The nanobody in this study covered a largely hydrophobic patch on the IIA component of a glucose-subfamily phosphotransferase system (PTS) from Erysipelotrichaceae. Helices, strands and loops all contributed to this surface, where valines, a methionine and a phenylalanine lay alongside serines and histidines able to form hydrogen bonds. All structures and binding outcomes described here are computational estimates, and none was measured.

Target sequence: MKLMFKNLFKPKPVDFAAPFKGRIMTLDEVPDPVFSSKSMGDGFALEMLEGKVLSPVSGKIVAVFPTGHAIGIKADDRNEYLIHLGLDTVNFKGEGFAVHVVLDQRVNPGDPLVDVDLEFFKKHKVSMVCPILVVNANSRKIRLLKEGVVQSQEKDFLAITA

Starting nanobody: EVQLVESGGRLVRTGGSLRLSCAASGFTPGIGVMGWFRQAPGKEREVVAAIFWKFSLTWHADFVKGRFTISRDNAKNTVYLQMNSLKPEDTAVYYCAASTSDEITTSVEKYDYWGQGTQVTVSS

Here is the predicted structure of the unmutated complex.
């Protein structure tokens, strides 16, 4: 009965495919108050397990940071995502990132965004916890429908509810 | 060379409002973030709010959420801090700062350019 009620009350997932294989974390668990405060938006994080970063949505690239450490995407459903690759990775001035997209480019789920050299960041003892913000969440809440590891392009683990 | 000049600090009553301005001039290519900091007597300088120079994305410290709002006017190279519902504990010198990094940070040492400060005093 508990499992049946749990399934009946699950919120509808957004159309969002995991951009890489990673371990799900809440924003509260991110050891960086800029992200964990949710001041820039609600969201979650993925601890990166594989360095091929693929588009999670159909939409348009709206930000490409010069160092390649963050990509902004406006999805066709109007959610705006900021994918931030690792913590303090801006300090490496683009080393470790190979960016495959440009501003205003159309993307679909599975399109390559960034190749991340995980061994490079591992050698430098850099955290590859990647905050993923819904920068226009406003009063909506982020709900994670799964714990643990998601595979690249895995769907139905994220909901954004009123 | 980047120069930052704050203005708008003054004496206001508890519950009052105030808008600070920070005009940026000089050579500004590569500024990625601007922010407001404050320093009360005997205390360390602390971040109040920050804004990406190239995006609409902002960050505010928890102690000012809902009361203060950072914004900018690209045409004027100016960043603002709208301060509402002011409290005596908001009394401080307020500093504008800019960073060449494309990442918002709470760390004072990551900001490359600083203004001279503007005094805000909130009376009981």
């Amino acid at each position: 009965m508990k499992l049946m009620f749990k399934n009946l009350f699950k919120p509808k997932p957004v159309d969002f495919a995991a951009p890489f294989k990673g371990r799900i974390m809440t924003l509260d668990e991110v050891p960086d108050p800029v992200f964990s405060s949710k001041s820039m938006g609600d969201g979650f994080a993925l601890e990166m397990l594989e360095g091929k970063v693929l588009s999670p949505v159909s939409g348009k690239i709206v930000a490409v940071f010069p160092t390649g450490h963050a990509i902004g995407i406006k999805a066709d459903d109007r959610n705006e995502y900021l994918i931030h690759l690792g913590l303090d990775t801006v300090n490496f001035k683009g080393e470790g990132f190979a960016v495959h997209v440009v501003l205003d480019q159309r993307v679909n789920p599975g399109d390559p965004l960034v190749d991340v050299d995980l061994e490079f960041f591992k050698k430098h003892k850099v955290s590859m916890v990647c905050p993923i913000l819904v920068v226009n969440a406003n009063s909506r809440k982020i709900r994670l429908l799964k714990e643990g590891v998601v595979q690249s392009q895995e769907k139905d683990f994220l909901a954004i509810t009123a | 060379e980047v120069q930052l000049v704050e203005s708008g600090g003054r004496l206001v009553r508890t519950g009052g409002s105030l808008r600070l301005s920070c005009a940026a001039s000089g050579f500004t290519p590569g500024i990625g973030v601007m922010g407001w900091f404050r320093q009360a007597p005997g205390k360390e300088r602390e971040v109040v709010a920050a804004i990406f120079w190239k995006f609409s994305l902002t960050w505010h410290a928890d102690f000012v959420k809902g009361r203060f709002t950072i914004s900018r006017d690209n045409a004027k190279n100016t960043v603002y801090l709208q301060m509402n519902s002011l409290k005596p504990e908001d009394t401080a010198v307020y500093y504008c700062a800019a960073s060449t990094s494309d990442e918002i940070t709470t760390s004072v040492e990551k900001y490359d350019y600083w203004g001279q400060g503007t005094q805000v005093t909130v009376s009981s």

Residues are numbered sequentially along each chain, without an antibody numbering scheme. In the starting model, the binder's CDR2 loop set Phe52, Phe55, Leu57 and Trp59 against the target, and its CDR3 loop added Asp102, Glu103 and Ile104. Framework residues His60 and Lys65 met the target's Ser39. Each variant was a single edit to the best design so far.

## Variant 1: p.Thr28Ile

The edit p.Thr28Ile, in CDR1, was predicted to improve binding. Neither the threonine nor the more hydrophobic isoleucine kept up any contact with the target, so the interface offered no explanation for the gain. The edit was carried forward.

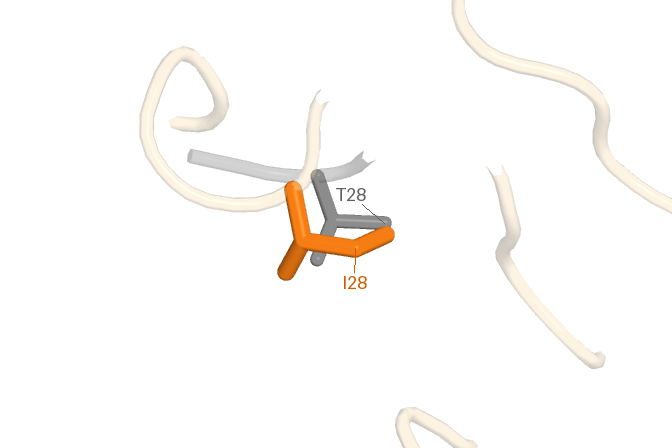
The p.Thr28Ile edit, with the old side chain in gray and the new one in orange; target residues, blue in close-ups, are too distant to appear here. Dashes in these pictures mark polar contacts in a single prediction; only those that persist from model to model count as bonds in the text.

## Variant 2: p.Phe55Tyr

In CDR2, p.Phe55Tyr was predicted to impair binding severely. The binder's Phe55 had rested against the target's Ala63 and Phe65, and with tyrosine there the nanobody could not be placed reliably on the target. Tyrosine adds only a hydroxyl, which may have been too polar or too bulky for this nonpolar spot. Phe55 stayed.

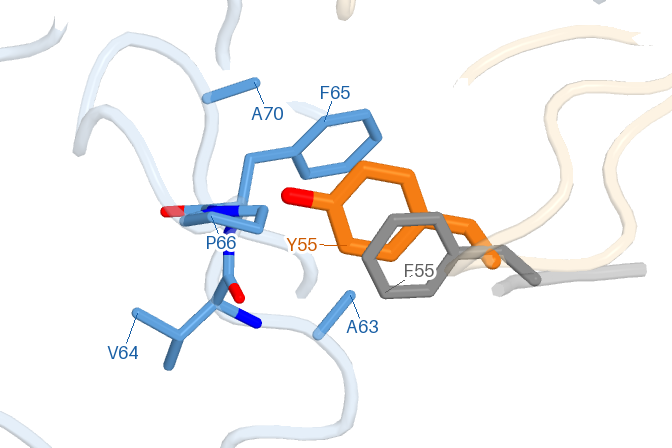
The p.Phe55Tyr variant laid onto the earlier design's pose, beside target residues Ala63, Val64, Phe65 and Pro66.

## Variant 3: p.Glu103His

The CDR3 edit p.Glu103His was predicted to be strongly deleterious. The binder's glutamate had formed hydrogen bonds with the target's His69 and His84 while lying against His84 and Val90. The histidine variant gave no dependable model of the complex. A flexible, negatively charged side chain is a natural partner for histidines, and a stiffer, mostly neutral ring probably could not stand in for it. The edit was dropped.

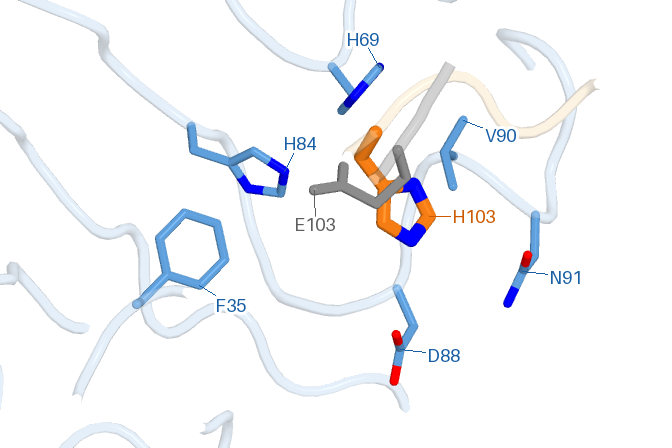
The p.Glu103His variant overlaid on the earlier pose, among target residues including His69, His84, Asp88 and Val90.

## Variant 4: p.Thr58Ala

Trimming a CDR2 side chain with p.Thr58Ala was predicted to be neutral. Threonine and alanine alike only grazed the target's Ser39 and Met40, which suggests that the threonine contributed little directly. Elsewhere, the binder's Phe55 gained a contact with the target's Leu82, while the binder's Trp59 lost a hydrogen bond to the backbone of the target's Val34. The best design so far kept Thr58.

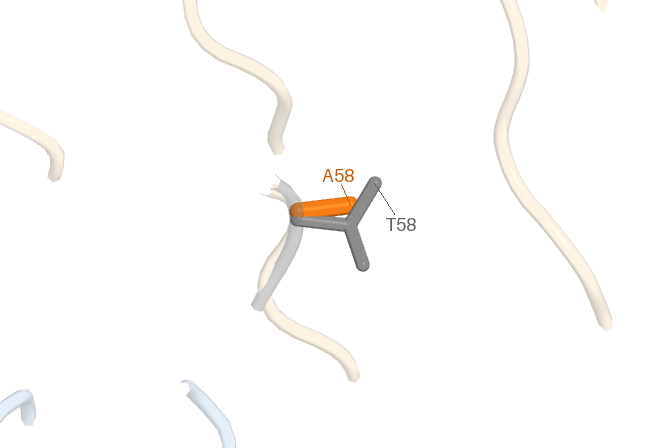
The site of p.Thr58Ala, with no target residue near enough to be drawn.

## Variant 5: p.Thr105Ile

With p.Thr105Ile in CDR3, binding was predicted to be greatly impaired. The binder's Thr105 had made only glancing contact with the target's Val34, yet the variant had no trustworthy bound arrangement. So slight a contact does not explain the loss, although the threonine's hydroxyl may have helped shape the loop. The threonine was retained.

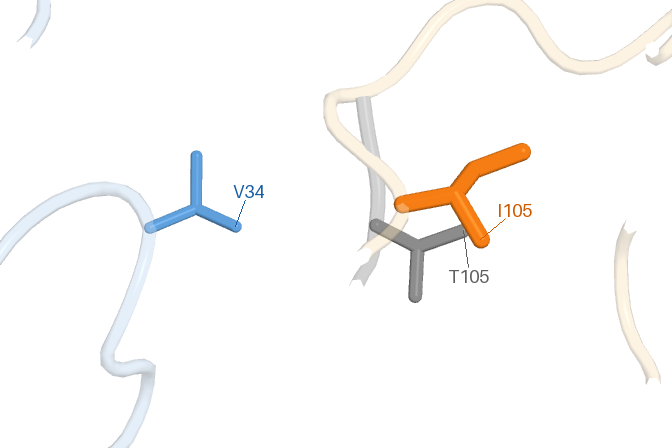
The p.Thr105Ile variant placed on the earlier pose, near the target's Val34.

## Variant 6: p.Leu57Thr

The CDR2 edit p.Leu57Thr was predicted to be highly deleterious. The binder's leucine had nestled against the target's Met40 and Val135, and without it the nanobody's position became uncertain. Threonine is shorter and partly polar, so it probably could not reach and cover these greasy side chains as leucine had. The variant was set aside.

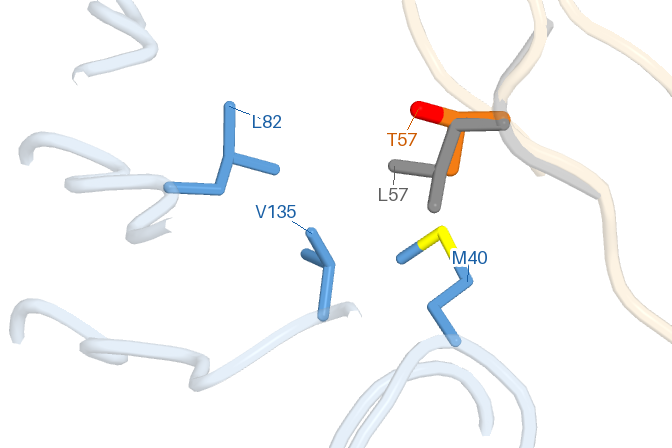
The p.Leu57Thr variant superimposed on the earlier pose, with target residues Met40, Leu82 and Val135.

## Variant 7: p.Thr106Tyr

Introducing an aromatic ring into CDR3 with p.Thr106Tyr was predicted to impair binding sharply. The binder's Thr106 had brushed the target's Pro33 and Val34, whereas the tyrosine variant yielded no convincing complex. There may have been room beside this helix for a small side chain but not a large ring. The edit was not kept.

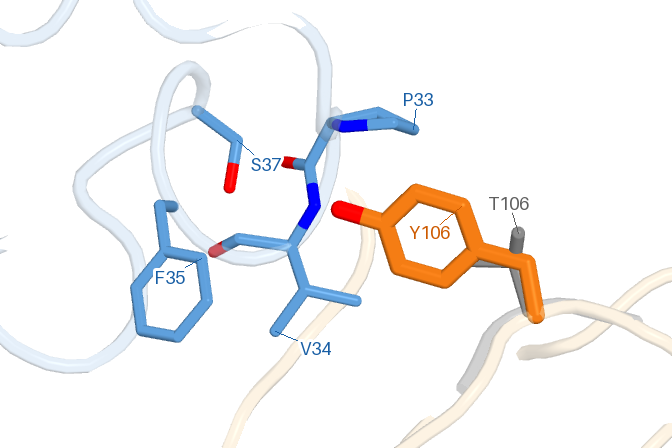
The p.Thr106Tyr variant laid onto the earlier pose, next to target residues Pro33, Val34, Phe35 and Ser37.

## Variant 8: p.Ile104Leu

The edit p.Ile104Leu, also in CDR3, was predicted to be strongly deleterious. The binder's Ile104 had leaned on the target's Val34, and the leucine variant could not be positioned with any certainty. The two residues are equal in size and similarly hydrophobic, but they branch at different carbons. Shape therefore seems to have mattered, either for the fit against Val34 or for the conformation of the loop. Ile104 remained.

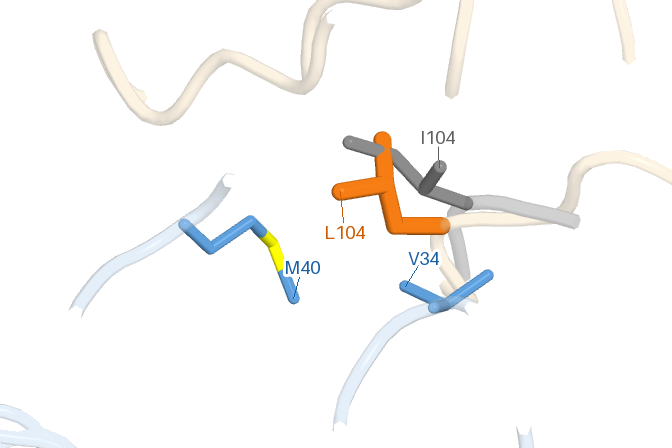
The p.Ile104Leu variant overlaid on the earlier pose, with target residues Val34 and Met40.

## Variant 9: p.Thr100Arg

Adding a positive charge to CDR3 with p.Thr100Arg was predicted to be beneficial. Neither the old side chain nor the new one had a lasting contact with the target, so the contacts left this result unexplained. An indirect effect on the loop is one possibility. Arg100 joined Ile28 in the best design so far.

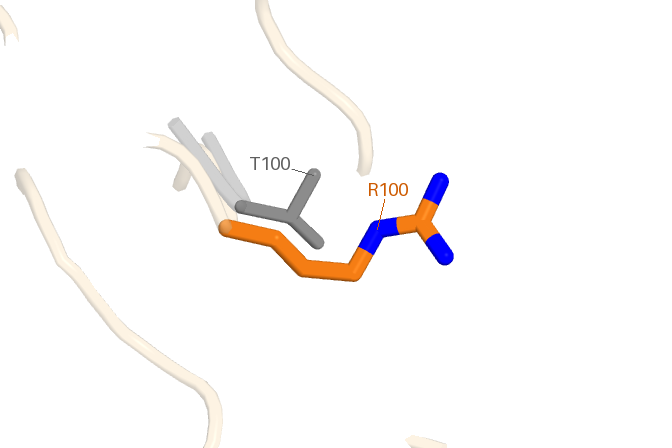
The site of p.Thr100Arg, where no target residue lies close enough to be shown.

## Variant 10: p.Thr106Tyr

Tried again in the design carrying Arg100, p.Thr106Tyr was still predicted to impair binding severely. Here the binder's Thr106 had only skimmed the target's Val34, and the tyrosine once more left the complex without a reliable model. The repeat suggests that the difficulty lay with tyrosine at this position, whether threonine or arginine occupied position 100. Thr106 stayed.

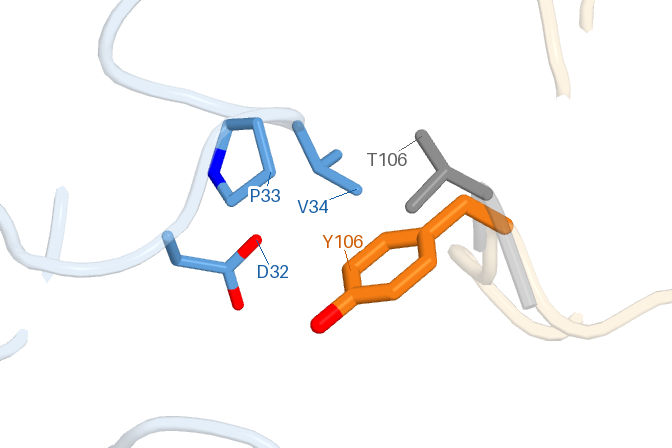
The p.Thr106Tyr edit beside target residues Asp32, Pro33 and Val34.

## Variant 11: p.Phe55Thr

Back in CDR2, p.Phe55Thr was predicted to be highly deleterious. It removed the ring that had covered the target's Ala63 and Phe65, and no credible placement of the nanobody emerged. Both the smaller threonine and the larger tyrosine had now fared badly, and each brought a hydroxyl. The position appeared to favor a wholly nonpolar side chain of phenylalanine's size, and Phe55 was kept.

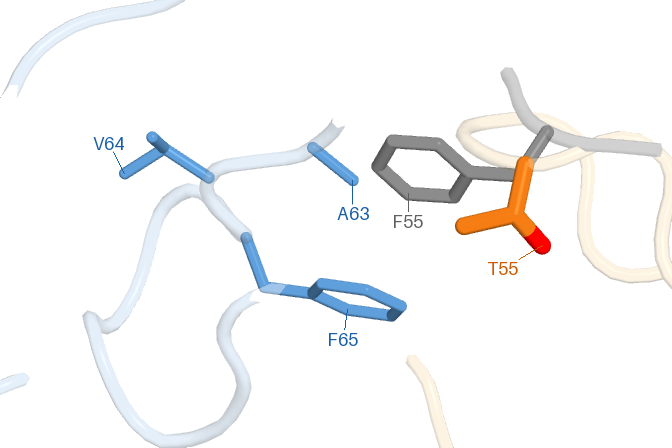
The p.Phe55Thr variant placed on the earlier pose, with target residues Ala63, Val64 and Phe65.

## Variant 12: p.Phe52Met

The CDR2 edit p.Phe52Met was predicted to impair binding greatly. Methionine still touched the target's Phe65, as phenylalanine had, but contacts changed elsewhere. The binder's Trp59 lost its hydrogen bond to the backbone of the target's Val34, and the backbone of the binder's Asp102 lost its bond to the target's His69. The binder's Glu103 no longer lay against the target's His84 and sat near the target's Asp32 and Asp88, which share its negative charge.

The rigid ring may have held both loops in register in a way that flexible methionine could not. The edit was discarded.

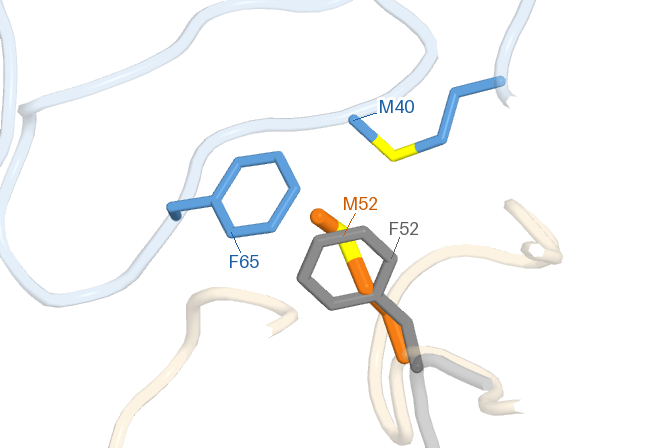
The p.Phe52Met edit with target residues Met40 and Phe65.

## Variant 13: p.Thr58Arg

Lengthening a CDR2 side chain with p.Thr58Arg was predicted to improve binding. Like threonine, arginine made only marginal contact with the target's Ser39 and Met40, but the binder's neighboring Leu57 gained a contact with the target's Leu82. Any benefit was thus probably indirect, perhaps a small adjustment in how the loop sat. Arg58 was carried forward.

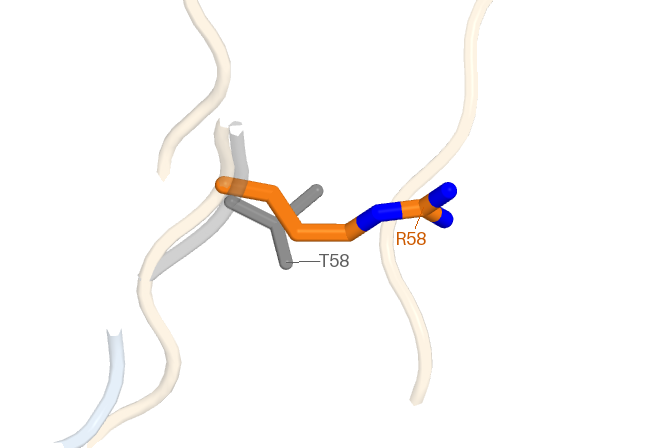
The site of p.Thr58Arg, with no target residue within drawing distance.

## Variant 14: p.Ser101Leu

In CDR3, p.Ser101Leu was predicted to be beneficial. The binder's small, polar serine had scarcely reached the target's Val90, whereas leucine settled against it. The longer hydrocarbon side chain likely buried more of the valine's nonpolar surface, extending the interface next to the binder's Glu103. This variant became the best design so far.

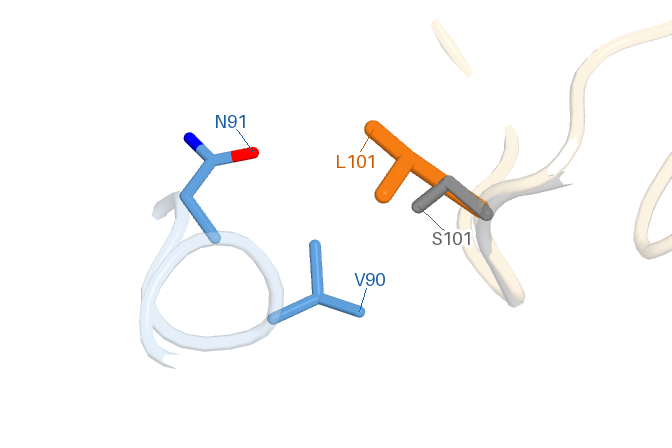
The p.Ser101Leu edit beside target residues Val90 and Asn91.

## Variant 15: p.Glu103Thr

The CDR3 edit p.Glu103Thr was predicted to be strongly deleterious. Threonine preserved the contact with the target's Val90 but lost both the hydrogen bond and the close fit that glutamate had with the target's His84. Together with the histidine variant, this suggests that the position depended on glutamate's reach and carboxylate, and that touching Val90 was not enough. Glu103 was retained.

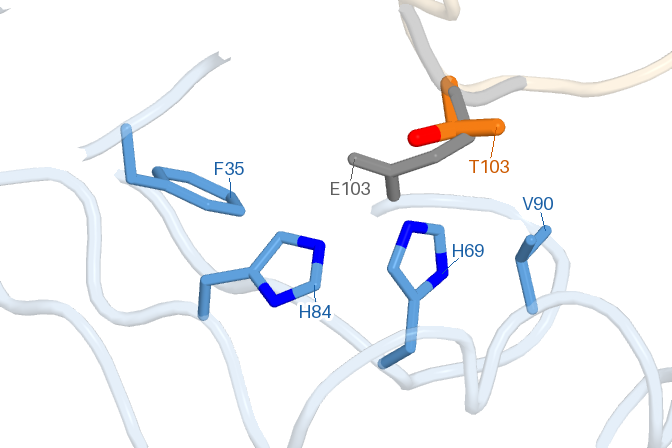
The p.Glu103Thr edit among target residues Phe35, His69, His84 and Val90.

## Variant 16: p.Arg58Ala

With p.Arg58Ala in CDR2, binding was predicted to be essentially unchanged. Both side chains only brushed the target's Ser39 and Met40, while the binder's Leu57 exchanged its contact with the target's Leu82 for one with Met40.

Alanine had now matched both threonine and arginine, in different backgrounds, even though arginine had outperformed threonine. The contacts do not resolve this, and it argues against giving much weight to either the arginine side chain or the Leu82 contact. Arg58 stayed.

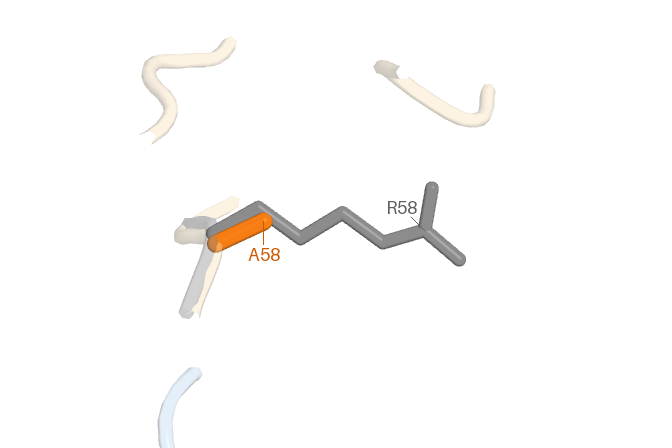
The site of p.Arg58Ala, with no target residue close enough to appear.

## What the predictions favor

The best design overall carried p.Thr28Ile, p.Thr58Arg, p.Thr100Arg and p.Ser101Leu. It was predicted to bind far better than the starting nanobody, and its interface was modelled with confidence.

Final nanobody: EVQLVESGGRLVRTGGSLRLSCAASGFIPGIGVMGWFRQAPGKEREVVAAIFWKFSLRWHADFVKGRFTISRDNAKNTVYLQMNSLKPEDTAVYYCAASRLDEITTSVEKYDYWGQGTQVTVSS

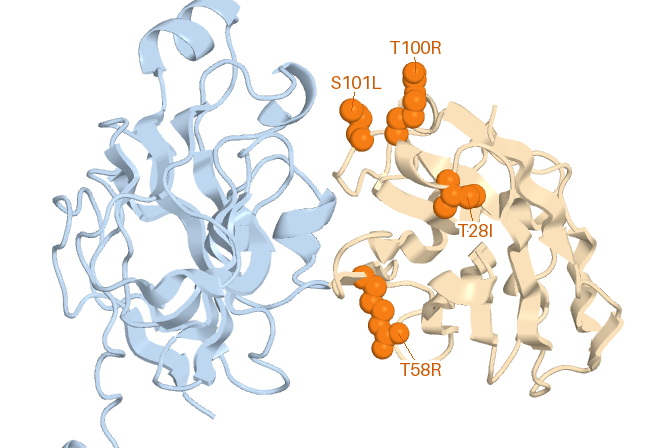
The whole final complex, with the target in pale blue, the binder in pale orange and the side chains that differ from the start as orange spheres.

In CDR2, the predictions favor large nonpolar side chains. Phenylalanines at binder positions 52 and 55 covered the target's Phe65, with the latter also reaching Ala63, and leucine at 57 met the target's Leu82 and Val135. The binder's Trp59 lay across the target's Val34, Ser39 and Met40 and formed hydrogen bonds to Ser37 and the Val34 backbone, while the backbone of the binder's His60 bonded to the target's Ser39. Neither Trp59 nor His60 was edited, so their importance is inferred from the models alone.

In CDR3, the predictions favor leucine at 101 against the target's Val90, glutamate at 103 to pair with the target's His84, and isoleucine at 104 against the target's Val34. The binder's unedited Asp102 added contacts with the target's Pro66 and His69. The gains from Ile28, Arg58 and Arg100 came with little or no direct contact and may not transfer to another binder.

The edits to avoid, by these predictions, are those that put a hydroxyl at binder position 55 or 57, trade the ring at 52 for a flexible chain, remove the carboxylate at 103, shift the branching at 104, or replace the threonines at 105 and 106 with bulkier residues. The modelled surface favors keeping those side chains as they are and adding nonpolar contact where a small one falls short, as serine did beside the target's Val90.